The target is a Na+-translocating membrane potential-generating system MpsC domain-containing protein from Pleurocapsales.

Target sequence: MAQNLPTSGQLERNLSQSIQKLYRQELEHSPSKVTCQLFGNQLAIVIEDALTAVEKTLANTEEDSKTVKQLNGAINEAIESKLKTLIEEILAVDVHDILFDSTLKTNRTGAIVTLAQPPQVRNPESIPKNKNGKSNK

Starting nanobody, numbered sequentially along the chain: EVQLQESGGGLVQAGGSLRLSCAASGSILHFIAEGWYRQAPGKQREVVAVIFESGRAVYVDSVKGRFTISRDNAKNTVYLQMNSLKPEDTAVYYCNVTQHGRPLKGEWGKGTLVTVSS

Backbone model:
């Protein structure tokens, strides 16, 4: 019955809340806002105020932006595998690819996630479609 | 106020191992994160590894798989186990801590010198 499946909006909200929890638990940091949007077989994630206290402090007390960028890269790489697992658990589909990077000046982390297939939802028409679709399966 | 003291540096041949210690003195500390940093002669200080209160550790690419950061809460000490050392690891190594309300403790310490000979 359709009432056992989530809506796309419920999945997006669950992802947003769970990603904030992941940052809090793993990095002792709560982003100010996490936005998740499904489109086609992909997921967009925007994480506002994503830099940890260590990164912010280094940015304020070190003139070498290379050090902050290196640390940010290492943090993102370390969190990526847990992010992949979290997405797969919530959406109940495999993740094929994650593009994951940050803008240090604006304190924002972004991801584009390619899914093996769209998640099962009770409102599939509410997921924006990929306009590149020709009649391939 | 927390005082940090680095130790464990020395001269070692390439391929060897060292364990650095960062002992904190003072009352019970509540860390957000603690990290190891290094500065080679003529270069700027760079991050090596950071461990968060959760136990999650992150490493820069140049040391991944060779170095391990860990914390012993009973001893109020953070360690850096350095294996498979290379001459490019030669540097003065420093620790620092991020705490609630004061992300980095004030001044850097003296550090501990690691020299890796070929």
């Amino acid at each position: 019955m359709a009432q056992n499946l989530p809506t796309s909006g419920q999945l997006e909200r669950n992802l947003s809340q769970s990603i904030q929890k992941l940052y809090r638990q793993e990095l002792e940091h709560s982003p100010s806002k996490v936005t998740c949007q499904l489109f086609g077989n992909q997921l967009a994630i925007v994480i506002e105020d994503a830099l940890t206290a260590v990164e912010k402090t280094l940015a304020n007390t070190e003139e070498d932006s290379k050090t902050v960028k290196q640390l940010n890269g290492a943090i993102n790489e370390a969190i990526e595998s847990k992010l992949k697992t979290l997405i797969e658990e919530i959406l109940a589909v495999d993740v094929h690819d994650i593009l994951f990077d940050s803008t240090l000046k604006t304190n924002r982390t972004g991801a584009i996630v390619t899914l093996a297939q769209p998640p099962q939802v009770r409102n599939p028409e509410s997921i924006p479609k990929n306009k590149n679709g020709k009649s391939n399966k | 106020e927390v005082q940090l003291q680095e130790s464990g540096g020395g001269l070692v041949q390439a391929g060897g191992s060292l364990r650095l210690s960062c002992a904190a003195s003072g009352s019970i500390l509540h860390f957000i994160a603690e990290g190891w940093y290094r500065q080679a002669p003529g270069k700027q200080r760079e991050v090596v590894a950071v461990i968060f209160e959760s136990g999650r550790a992150v490493y820069v690419d140049s040391v991944k798989g060779r170095f391990t950061i860990s914390r012993d809460n009973a001893k109020n000490t953070v360690y850096l186990q350095m294996n498979s050392l290379k001459p490019e690891d030669t540097a003065v190594y420093y620790c620092n801590v991020t705490q609630h309300g004061r992300p980095l403790k004030g001044e850097w310490g003296k550090g501990t010198l690691v020299t890796v000979s070929s």

All structures and binding outcomes here are computed predictions, with nothing measured in the lab.

The first mutant combines V58L and T98W, and predicted affinity falls. In the starting nanobody, V58 in CDR2 rests against the target's helical residues A74, I75 and A78, while T98 in CDR3 meets target A53 and V54. The mutant cannot be placed reliably on the target. Larger side chains may crowd either spot, and the starting design remains the reference.

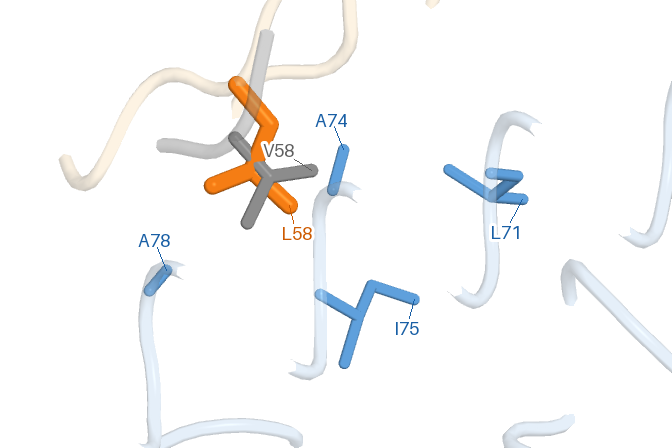
V58L beside target L71, A74, I75 and A78, with the old side chain gray, the new one orange and target residues blue. Here and below, any dashes link polar atoms that lie close in one sampled model; some don't hold up in repeat predictions, and the text doesn't count them.

S54N and R56L, both in CDR2, bring a large predicted gain. Binder residue 54 moves its hydrogen bond from the backbone of target E26 to that of Q25. The old arginine bonds to the backbone of target A78 but sits near the positively charged K82, whereas the leucine leans on target E26. Relief of that repulsion is a plausible cause, though the two mutations are not separated here. This mutant becomes the reference.

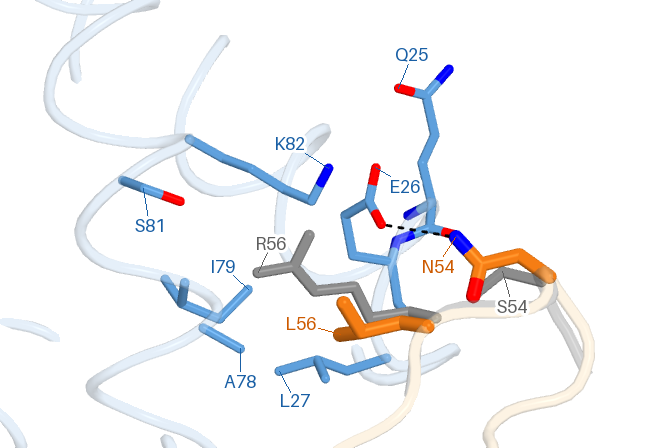
R56L and S54N with target Q25, E26, A78 and K82.

With H30K and T98L, the nanobody is predicted to bind much more weakly. H30 in CDR1 has no lasting contact to lose, while T98 lies against target A53 and V54. No dependable binding geometry emerges. As in the first mutant, a bigger residue replaces the threonine, which hints at limited room without clearing the lysine of blame.

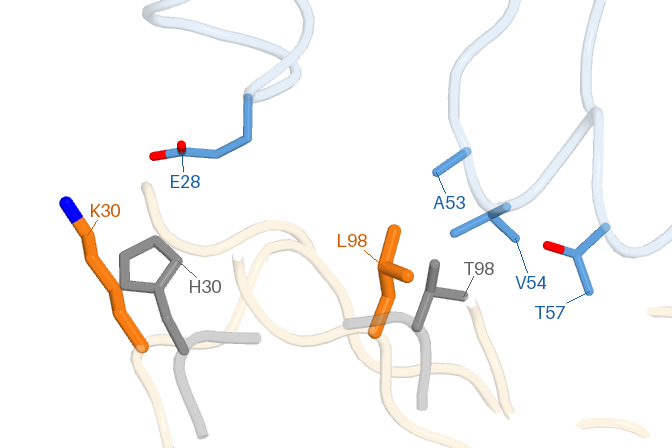
T98L and H30K with target E28, A53, V54 and T57.

V50G and F52V are predicted to destabilize the complex severely. In the reference, these CDR2 residues cover a largely nonpolar patch: V50 touches target L71, and F52 reaches target L27, T52 and I75. The mutant's placement is uncertain, but removing one side chain and shrinking the other probably leaves the patch poorly covered.

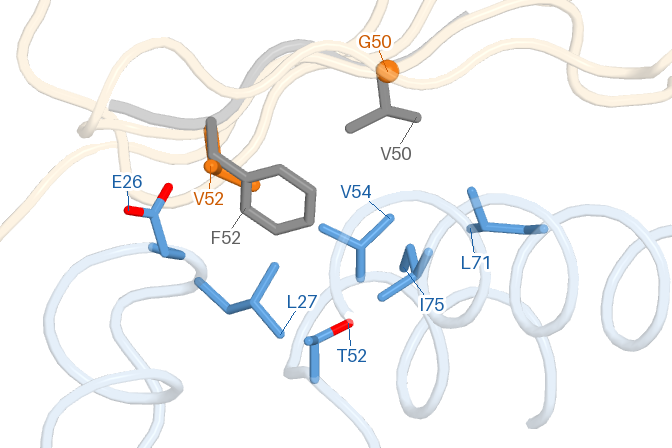
F52V and V50G, overlaid on the reference pose, with target L27, T52, L71 and I75.

Pairing F31D with L56K gives a large predicted loss. F31 in CDR1 makes no consistent contact, and binder L56 lies against target E26. Lysine would return a positive charge to the neighborhood of target K82. That explanation is tentative, since the mutant has no trustworthy modelled complex and the aspartate could also disturb CDR1.

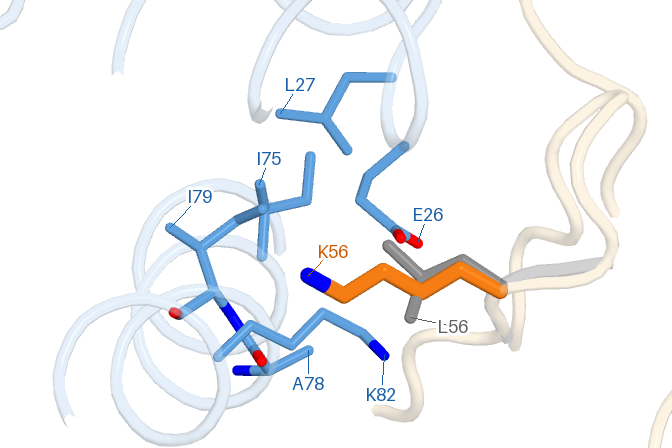
L56K, overlaid on the reference pose, near target E26, A78 and K82.

Next come F52R and L104F, and predicted affinity falls steeply. The first replaces the ring that meets target L27, T52 and I75, and the second enlarges a CDR3 residue resting on target T57. The new contacts cannot be read with confidence. Burying a charge in a greasy patch is usually costly, though the extra bulk in CDR3 may also matter.

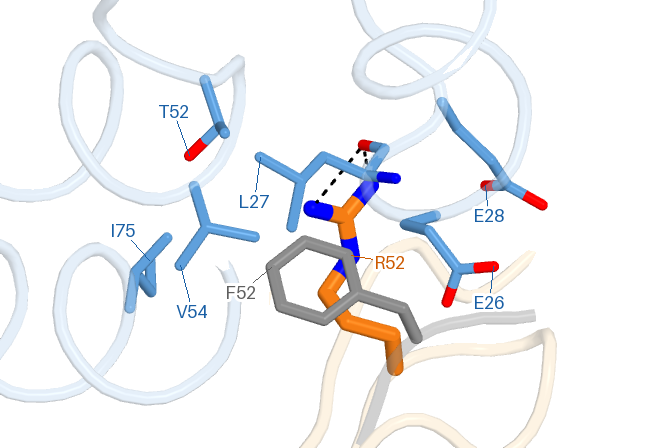
F52R among target L27, T52, V54 and I75.

The mutant carrying N54S and H100Q is predicted to bind much more tightly. The restored serine touches target E26 and bonds to its backbone, replacing the asparagine's bond to Q25. In CDR3, H100 touches and hydrogen-bonds to target E28, while the glutamine finds no steady partner, so the contacts offer no reason for it to help. Both mutations enter the reference. With serine back, R56L looks the likelier source of the earlier gain.

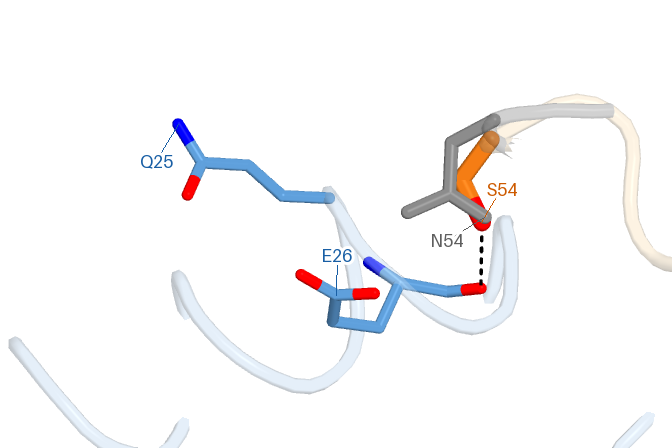
N54S next to target Q25 and E26.

Together, V58Y and L104S are predicted to be very harmful. Binder V58 touches both A74 and I75 on the target, but the tyrosine keeps only A74. The serine hardly reaches target T57, where the leucine made proper contact. Binder F52 also loses target T52, and binder V60 loses target Q70. One replacement may be too large and the other too small, loosening the wider fit.

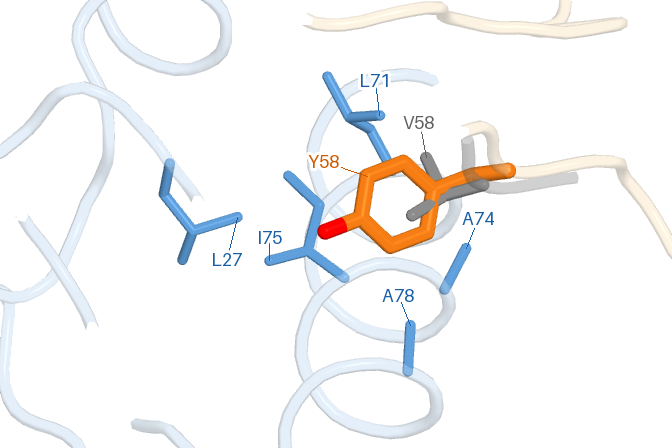
V58Y beside target L71, A74, I75 and A78.

Predicted affinity rises with I32V and L104P. In CDR1, valine sits against target E28 just as isoleucine does. The visible change is in CDR3, where leucine touches only target T57 and proline adds A53 and K56. Its compact ring may suit this helix while stiffening the loop, although the valine could contribute too.

The framework also adjusts. Binder R45 gains a salt bridge to target D64, Y37 meets target T67, and the backbone of V47 bonds to target Q70. Binder L56 and V60 give up their packing against target A78 and Q70, respectively. This mutant is the new reference.

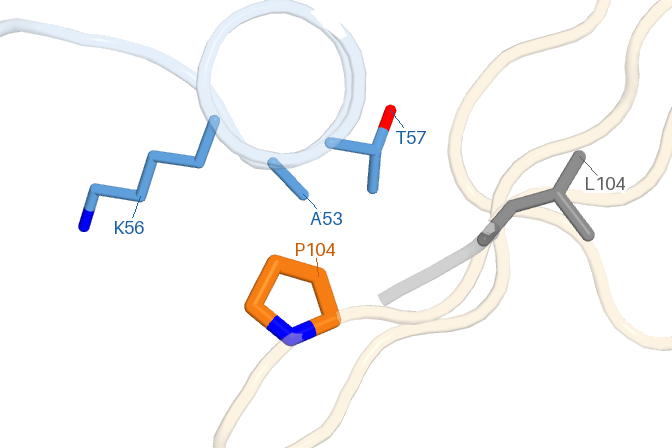
L104P with target A53, K56 and T57, the old binder overlaid on the new pose.

K105W and G106S produce a predicted loss. Both original CDR3 residues only graze target T57. The tryptophan settles against target T57 and L58, and the serine brushes target T61. Binder R45 switches its salt bridge from target D64 to E62, which also bonds to binder W108. Meanwhile, Q100 loses a bond it makes in the reference to the backbone of target E28, and P104 loses target A53. The new contacts apparently do not pay for those displaced.

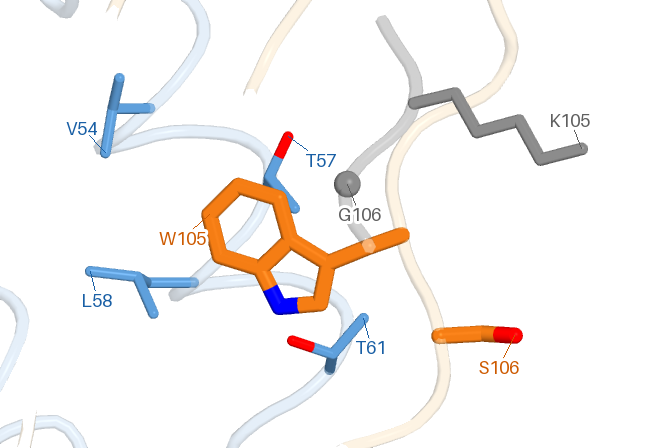
K105W and G106S with target T57, L58 and T61, the old binder overlaid on the new pose.

E53H and S54K leave predicted affinity about where it was. The histidine keeps contact with target E28 while removing a negative charge beside it. The lysine trades the serine's hydrogen bonds with target E26 and E28 for packing against Q25 and E28, and binder L56 regains target A78. Gains and losses may cancel, and the reference stays.

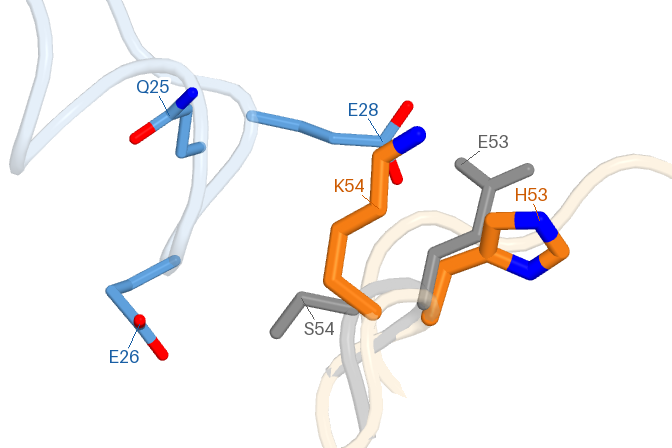
S54K and E53H near target Q25, E26 and E28.

A mutant with Y59L and P104L is predicted to bind more weakly. Binder residue 59 in CDR2 only skims target A74 in either form. Returning to leucine at 104 keeps target T57 but gives up A53 and K56. Binder V47 and V50 pick up contacts, A33 and Y37 lose some, and the salt bridge from R45 to target D64 disappears. This supports a preference for proline, though Y59L may share responsibility.

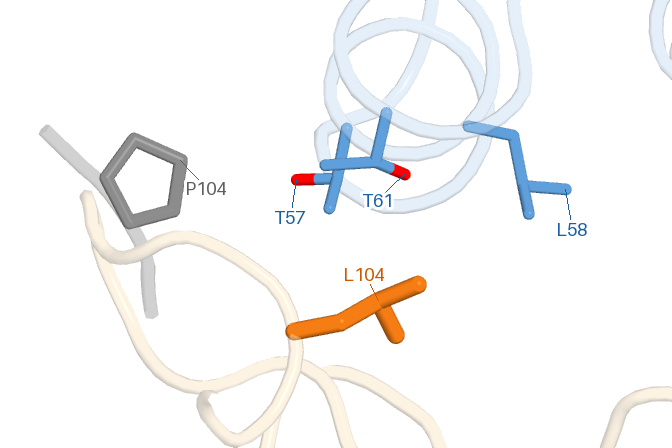
P104L with target T57, L58 and T61, the old binder overlaid on the new pose.

V32N and E53K are predicted to be harmless, with no clear gain. Where the valine touches target E28, the asparagine bonds to the backbones of target L27 and V54 and meets A53. The lysine removes the like-charge pairing with target E28 but scarcely reaches that residue. New hydrogen bonds may only repay the cost of taking polar groups out of water. Neither mutation is kept.

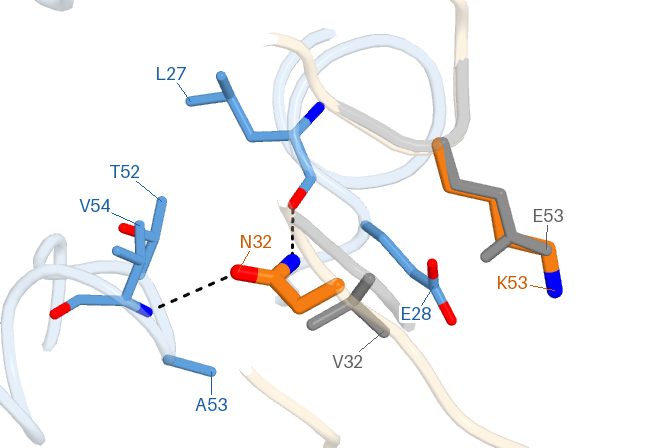
V32N and E53K with target L27, E28, A53 and V54.

F52W and S54N are predicted to destabilize the complex. The tryptophan retains target L27, V54 and I75 and adds a bond to the L27 backbone, but loses T52. The asparagine bonds to the backbones of target Q25 and E26, dropping the serine's link to E28. Binder R45 again loses its salt bridge to target D64. Either larger residue may shift the fit, so the reference stands.

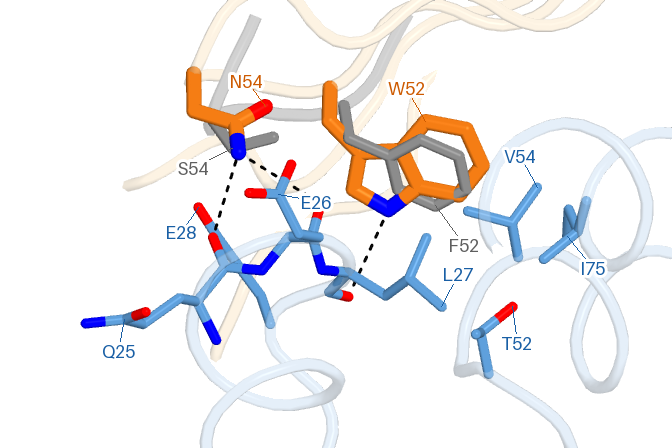
F52W and S54N with target Q25, E26, L27, T52, V54 and I75.

With E53K and L56I, predicted affinity is essentially unchanged. The lysine lies against target E28 without forming a salt bridge. The isoleucine presses on target A78 and K82, which the leucine only brushes. Binder V32 gains target A53, but A33 loses target V54 and P104 loses target K56 and T57. Closer packing in one place seems offset in another, and the pair is not carried forward.

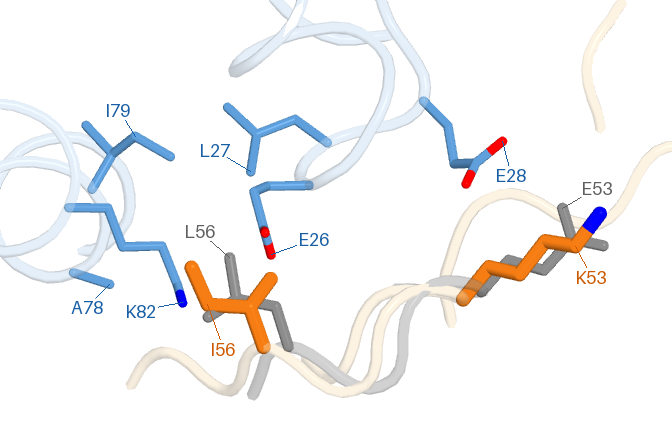
L56I and E53K near target E28, A78 and K82.

The best design overall carries I32V, R56L, H100Q and L104P. It is predicted to bind much more tightly than the starting nanobody, with a confidently modelled interface.

Final sequence: EVQLQESGGGLVQAGGSLRLSCAASGSILHFVAEGWYRQAPGKQREVVAVIFESGLAVYVDSVKGRFTISRDNAKNTVYLQMNSLKPEDTAVYYCNVTQQGRPPKGEWGKGTLVTVSS

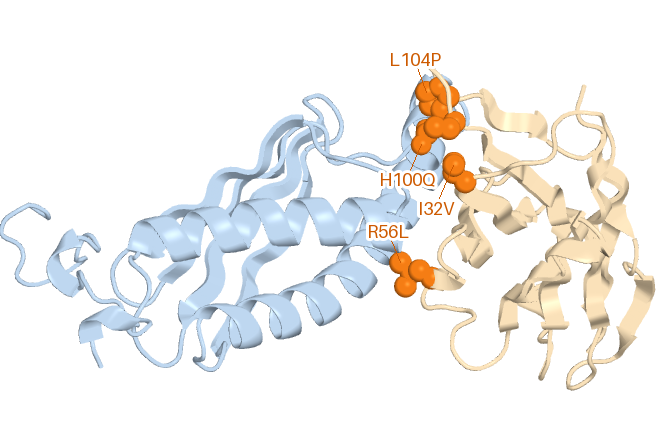
The final complex, with the target pale blue, the binder pale orange and side chains that differ from the start as orange spheres.

For this target, the predictions favor a nonpolar center of closely matched size. Binder F52 covers target L27, T52, V54 and I75, flanked by V50 on target L71 and V58 on target A74 and I75. They favor an uncharged aliphatic residue, leucine or isoleucine, at binder position 56 near target K82, and a small serine at 54 to bond with the backbone of target E26. In CDR3, compact T98 and P104 suit the target helix running through A53 and T57. The framework adds salt bridges from binder R45 to target D64 and from binder K64 to target E77. Binder positions 32 and 53 appear more tolerant.

Because the mutations come in pairs, these single-position preferences are inferences. On that footing, the predictions argue against shrinking the nonpolar center or putting a charge in it, adding bulk at binder positions 52, 58 or 98, placing a positive charge at 56, and gaining new contacts at the expense of established ones.